Mutations in a minibinder against a Cryobacterium ArsR family regulator

The starting design is a helical minibinder of 71 residues that lays its first two helices against an ArsR family transcriptional regulator from Cryobacterium. All structures and effects described here come from computational prediction and assessment of the interface, not from measurement.

Target sequence: MVRLMARRSGAGIVRFLVLRGAMTIDEIATSTRASERTVRRHLEGLKDCNLVDELANSDSPDASRFVANNRIIAAAAAGHVDFVLGR

Starting design: MSREEREARRAMRTVRELARRIEEAAPGLGEEEVEELLETVVIVAKARLPEASEEEAEELVRRFAERIRAQ

Predicted starting complex, target first:
């Protein structure tokens, strides 16, 4: 969660999803200038942490959209600030 | 007042408190670290606030950034 937000590539994906709404892997890869394989790997981690949900497309799994869990992301982002500022 | 309005007020208060804490810590941080933290606060604001309140939160963060740079 905090570690994922601190990593540049994972934080970049979350930032795009919050700012632009639901995106496909293709759209995310284009925006982040990363491969689809790299984007999928990061999305799996973000899903495991509940920061992102997949909106499945039953006709085409590759057309699935991913959406930010805004309340969970806000809590993680606030926690990141608290962690960096420490004690 | 509606639930949405209460939630927006709480979110704005959280945003202001986070920004204030960053400002207090700024002398001990690098400029890049301060900018990263303020961007994170903008993400908090965009994730919690209704679209109508986003400009207010961004302006608030911008004012904190300007004060920090003036230090």
């Amino acid at each position: 969660m905090v570690r994922l937000m601190a990593r540049r590539s994972g934080a970049g994906i979350v930032r795009f999803l919050v700012l632009r709404g639901a995106m496909t892997i293709d759209e995310i890869a284009t925006s982040t200038r990363a491969s689809e394989r790299t984007v999928r790997r990061h999305l799996e981690g973000l899903k495991d942490c509940n920061l992102v949900d997949e909106l499945a497309n039953s006709d085409s799994p590759d057309a699935s959209r991913f959406v930010a869990n805004n309340r969970i992301i806000a809590a993680a982002a606030a926690g990141h600030v608290d962690f960096v500022l420490g004690r | 007042m509606s639930r949405e309005e209460r939630e927006a007020r709480r979110a704005m208060r959280t945003v202001r408190e986070l920004a204030r804490r960053i400002e207090e810590a700024a002398p001990g941080l690098g400029e890049e670290e301060v900018e990263e933290l303020l961007e994170t606060v903008v993400i908090v604001a965009k994730a919690r606030l209704p679209e109508a309140s986003e400009e207010e939160a961004e302006e608030l963060v911008r004012r904190f950034a300007e004060r920090i740079r003036a230090q």

Binder residues L18 and I22 in helix 1 and L37, T40 and V44 in helix 2 cover a nonpolar target surface formed by A77, A78, V81 and V84. The binder's A47 and R48 meet target A74, while its I43 and K46 reach target R15 and L19. Salt bridges join binder R21 to target D82 and binder E39 to target R15. Below, residues belong to the binder unless assigned to the target.

L18M changes a helix 1 leucine resting on target A78 and V81. The mutation is predicted to be harmless but brings no gain, and it is not kept. Methionine holds the same contacts, probably because it is similarly sized and flexible, and V44 now also touches target A74.

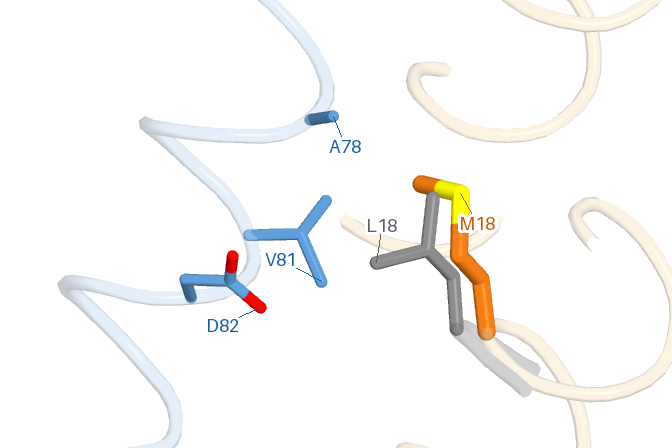
L18M beside target A78, V81 and D82, with the old side chain gray, the new one orange and target residues blue. Here and below, any dashes link polar atoms that lie close in one sampled model; the description keeps to bonds found in a majority of the models.

L37V shortens a helix 2 side chain that lies against target V81 and V84. Predicted affinity decreases, so leucine stays. The variant has no reliable placement on the target, perhaps because valine cannot reach far enough across this nonpolar patch.

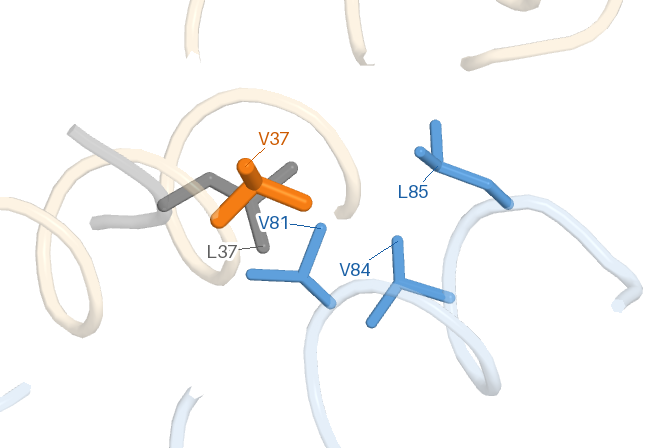
L37V near target V81, V84 and L85.

L18E/I22V/L37A alters side chains that converge on target V81 and extend to target A78 and V84. This variant is a poorer predicted binder and is dropped. Its bound position is uncertain. Trimming nonpolar side chains while introducing a charge plausibly undermines the hydrophobic cluster.

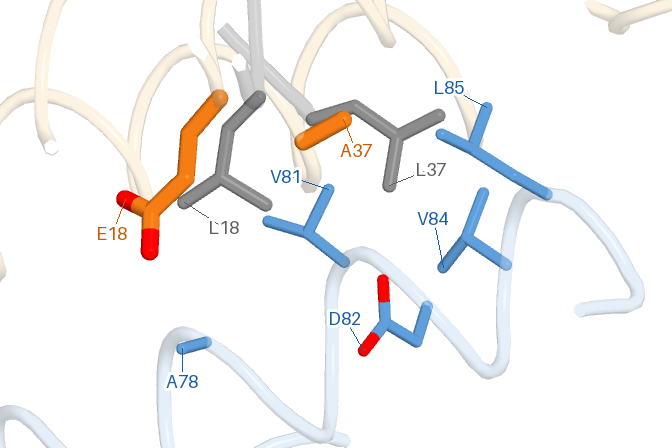
L37A and L18E with target A78, V81, D82, V84 and L85.

R21Y replaces the helix 1 arginine paired with target D82. It is predicted to be harmful and is not retained. No dependable binding arrangement emerges. Tyrosine cannot form the salt bridge, and its rigid ring may suit this polar site poorly.

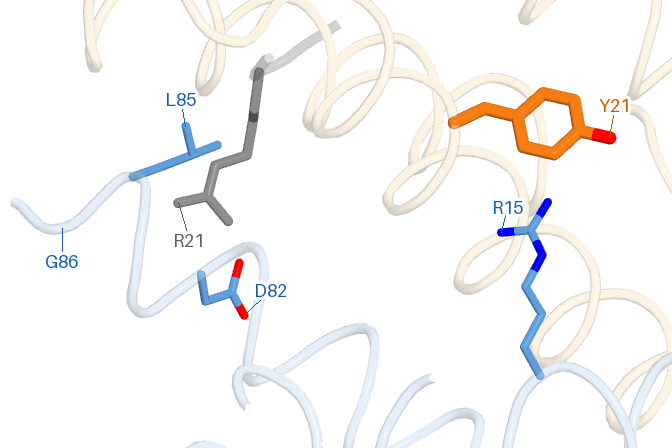
R21Y, laid onto the earlier design's pose, with target R15, D82, L85 and G86.

R48Y exchanges the helix 2 arginine that leans on target A74. The change is predicted to diminish binding, and the starting design stands. The binder cannot be placed with confidence, possibly because an aromatic ring fits here less well than arginine's aliphatic stem.

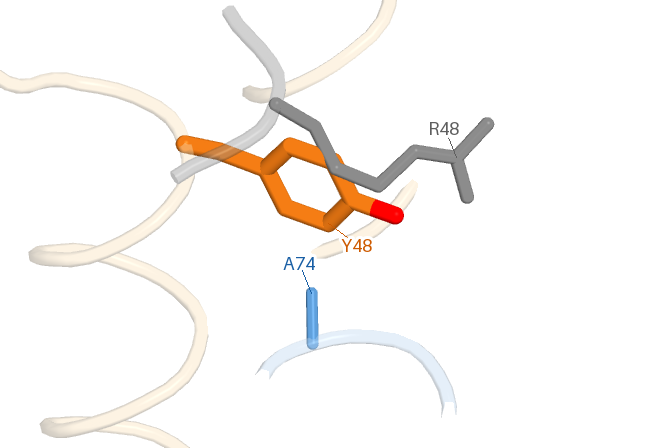
R48Y next to target A74.

L37Y/T40I changes the leucine on target V81 and V84 and the threonine on target A77 and V81. The pair is predicted to be damaging and is discarded. The complex is poorly defined, which may reflect crowding around target V81.

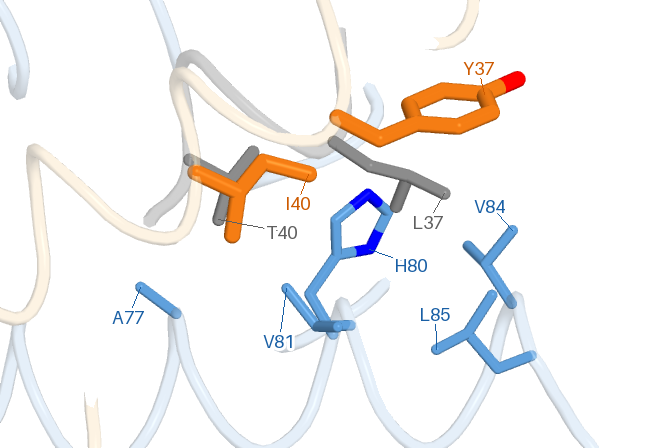
L37Y/T40I, overlaid on the earlier design's pose, with target A77, H80, V81 and V84.

R21N/E39D/R48L alters the salt-bridge partners of target D82 and R15, along with the arginine on target A74. Predicted affinity increases greatly, and this variant becomes the working design. N21 rests against target R87 and hydrogen-bonds to it, D39 keeps the bridge to target R15, and L48 covers target A74. Asparagine may avoid repulsion from target R87, and leucine may better match alanine's methyl group, but the individual contributions are not separated.

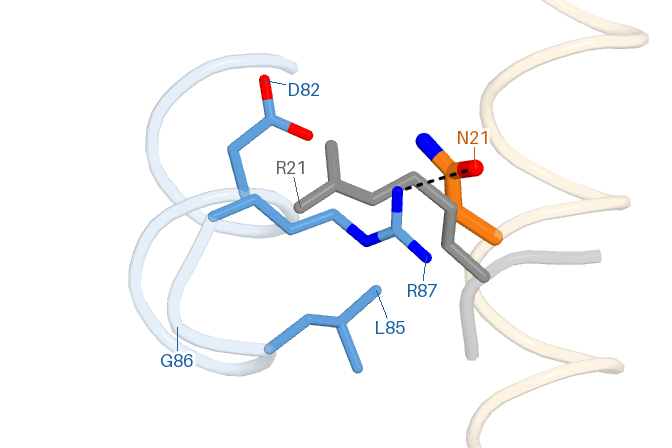
R21N with target D82, L85, G86 and R87.

N21R/G28E/T40M changes the asparagine bonded to target R87, a helix 1 glycine with no lasting target contact, and the threonine on target A77 and V81. The result is a far poorer predicted binder and is set aside. R21 regains the bridge to target D82 but lies near the like-charged target R87. E28 stays unengaged, and M40 trades target V81 for target M5, A6 and H80. D39 loses its bridge, and I43 loses contact with target V18. Both repulsion and added bulk could contribute.

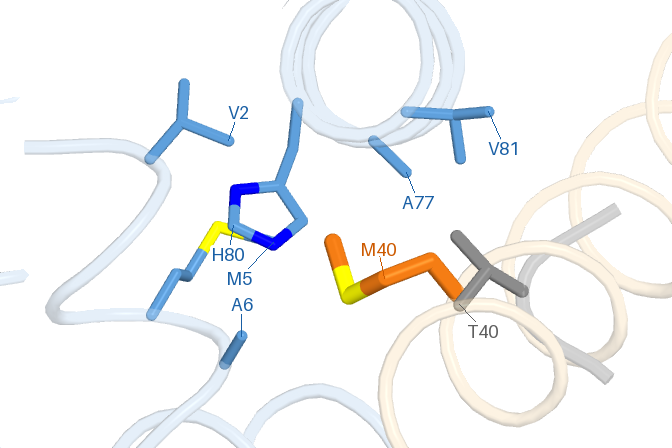
T40M among target M5, A6, A77, H80 and V81.

A25S/A47Y replaces a helix 1 alanine that grazes target L85 and a helix 2 alanine seated on target N70 and A74. Predicted affinity decreases sharply, so both alanines stay. No convincing complex forms in the model. Tyrosine may be too large for the site, although the serine could also matter.

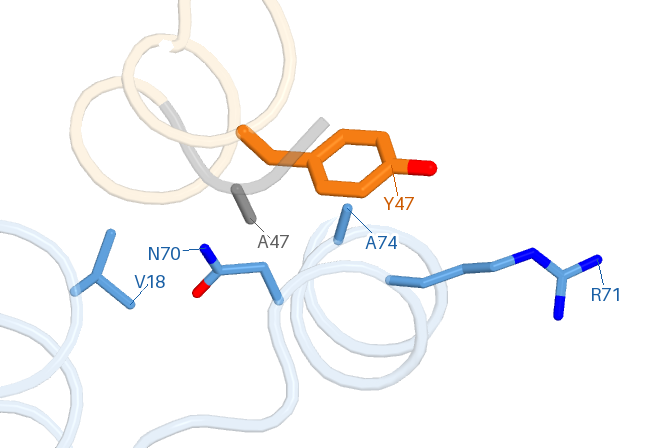
A47Y with target V18, N70, R71 and A74.

L38Y changes a helix 2 leucine that has no consistent contact with the target. It is predicted to be helpful and joins the working design. Tyrosine makes no steady contact either. Elsewhere, E7 gains a salt bridge to target R71 and N21 a hydrogen bond to target D82, while D39 loses its bridge to target R15. The benefit seems indirect, perhaps a shift in how the helices sit.

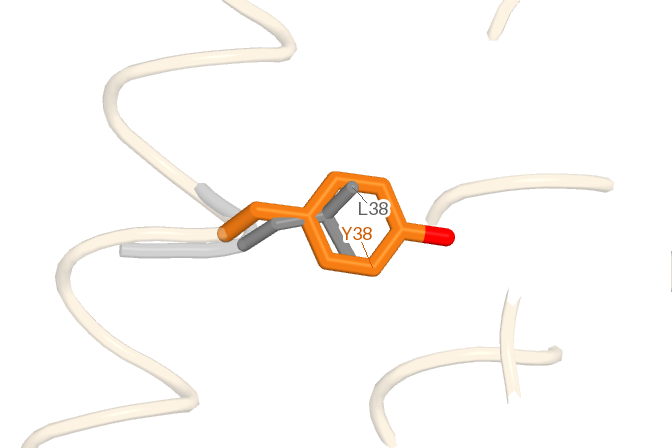
L38Y, with no target residue close enough to be drawn.

R10E/E54N reverses a helix 1 charge that lacks a regular target partner and neutralizes a helix 3 glutamate lying on target L19. The pair is predicted to boost binding, and both mutations are carried forward. E10 remains unengaged, while N54 still touches target L19 and adds a hydrogen bond to its backbone. The amide's ability to donate that bond is a plausible cause, though the charge reversal may share the credit.

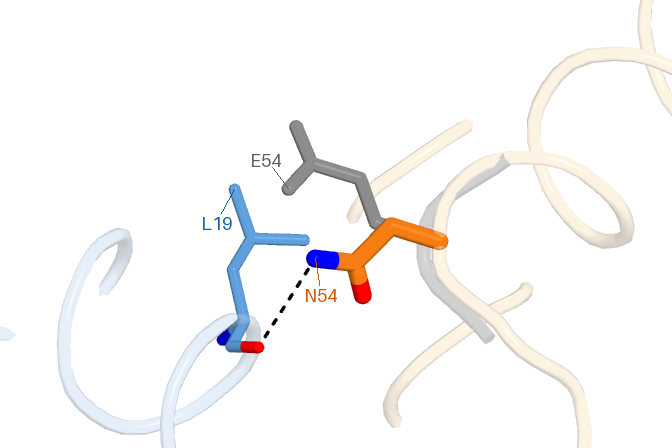
E54N beside target L19.

L18F puts an aromatic ring in place of the leucine on target A78 and V81. It is predicted to be highly damaging and is rejected. The binder's placement becomes unreliable. Since methionine is tolerated in the starting design, the ring's width and rigidity are the likely problem.

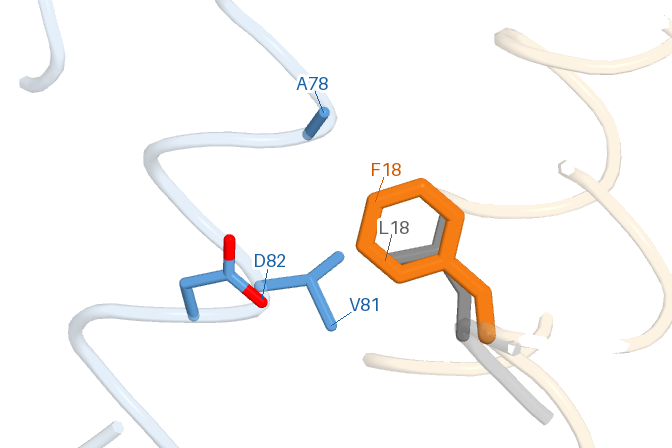
L18F near target A78, V81 and D82.

N21E/N54R replaces one asparagine bonded to target D82 and R87 and another bonded to the backbone of target L19. Predicted affinity decreases steeply, and the working design keeps both. E21 still touches target R87 and R54 still touches target L19, but the hydrogen bonds disappear. Their loss, together with the negative charge of E21 near target D82, probably accounts for the decline.

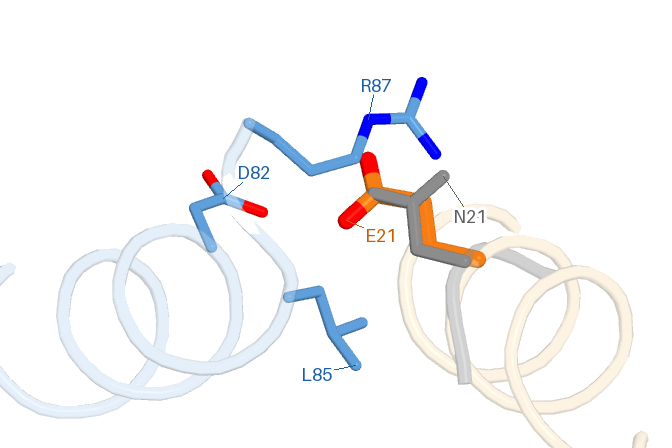
N21E with target D82, L85 and R87.

L37Y/T40I/V44L enlarges the helix 2 residues that together cover target A77, A78, V81, V84 and L85. This much poorer predicted binder is not adopted. Like L37Y/T40I, it finds no well-defined position, suggesting that this face has little spare room.

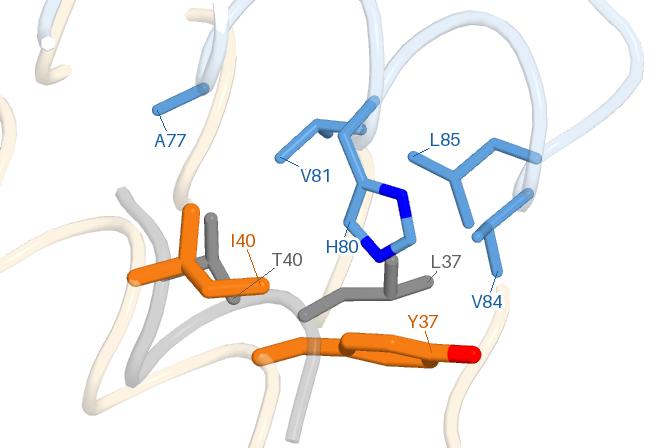
L37Y and T40I with target A77, H80, V81, V84 and L85.

E36D/T40Y shortens a helix 2 glutamate with no stable target contact and replaces the threonine on target A77 and V81. The combination is predicted to be very harmful and is dropped. D36 stays free of the target, Y40 keeps threonine's contacts and adds target H80, and V44 gains target A74. These contacts do not explain the loss.

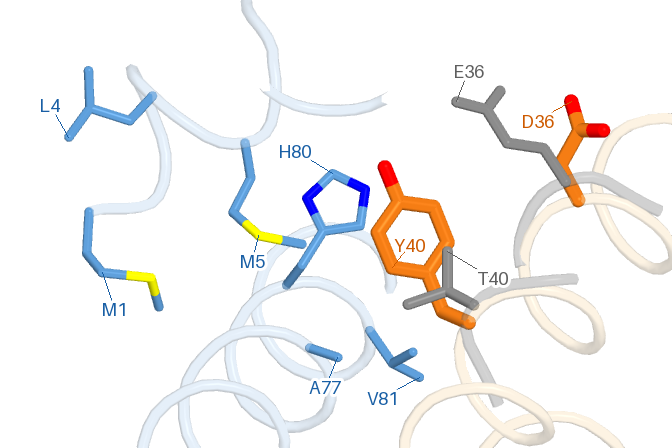
T40Y and E36D with target M1, L4, M5, A77, H80 and V81.

L18I/E36N/L48M changes the leucine on target A78 and V81, the same glutamate, and the leucine on target A74. It is predicted to diminish binding greatly, leaving the working design unchanged. I18 retains its partners and N36 has no steady one, but M48 only brushes target A74, and N21 loses its bond to target D82. Altered side-chain shapes may loosen the fit even though hydrophobic character is preserved.

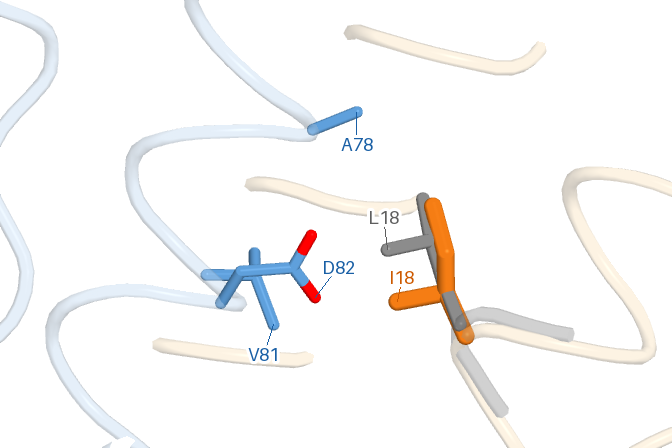
L18I beside target A78, V81 and D82.

N21W/A47N replaces the asparagine bonded to target D82 and R87 and the alanine on target N70 and A74. The variant is predicted to be severely damaging and is not kept. Its bound arrangement is unresolved. Tryptophan probably cannot reproduce the amide's hydrogen bonds, and asparagine may crowd the alanine's site.

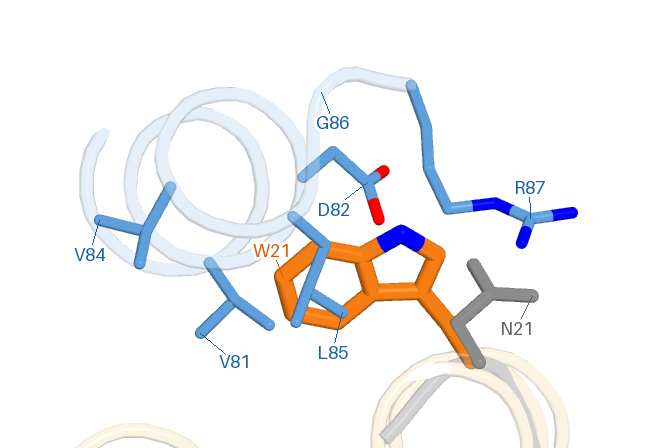
N21W, superimposed on the earlier design's pose, with target V81, D82, L85 and R87.

The best design overall carries R10E/R21N/L38Y/E39D/R48L/E54N. It is a far better predicted binder than the starting design, and its interface is modelled with confidence.

Final design: MSREEREAREAMRTVRELARNIEEAAPGLGEEEVEELYDTVVIVAKALLPEASNEEAEELVRRFAERIRAQ

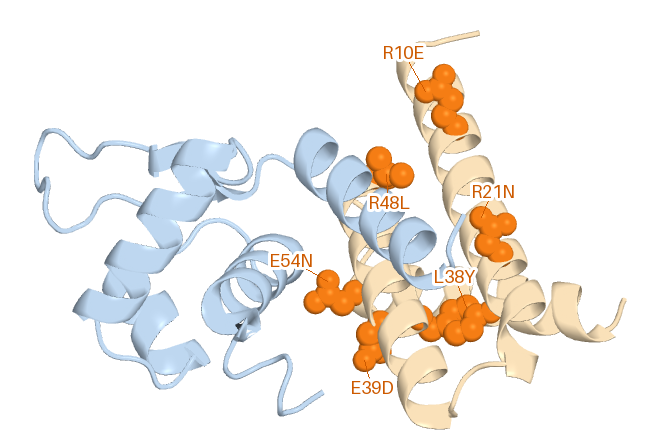
The final complex, with the target pale blue, the binder pale orange and side chains that differ from the start as orange spheres.

Against this target, the predictions favor a closely fitted, mostly aliphatic surface over the target helix running from A74 to L85. Binder L18, I22 and L37 surround target V81, with methionine tolerated at position 18. Compact T40, V44 and A47 lie against the target's alanines, and L48 covers target A74. On the other contacted helix, target V18 and L19 are covered by binder I43 and K46.

At the edges, the favored design uses small neutral amides, with N21 bonding to target D82 and R87 and N54 to the backbone of target L19, while E24 pairs with target R87. The evidence for both asparagines and for L48 comes from combined mutations, whereas Y38 is predicted to help on its own without steady target contact. The predictions disfavor aromatic rings at positions 18, 21 and 48 and a shorter side chain at 37. They also disfavor combinations that enlarge positions 37, 40, 44 or 47, or that put a charge back at position 21.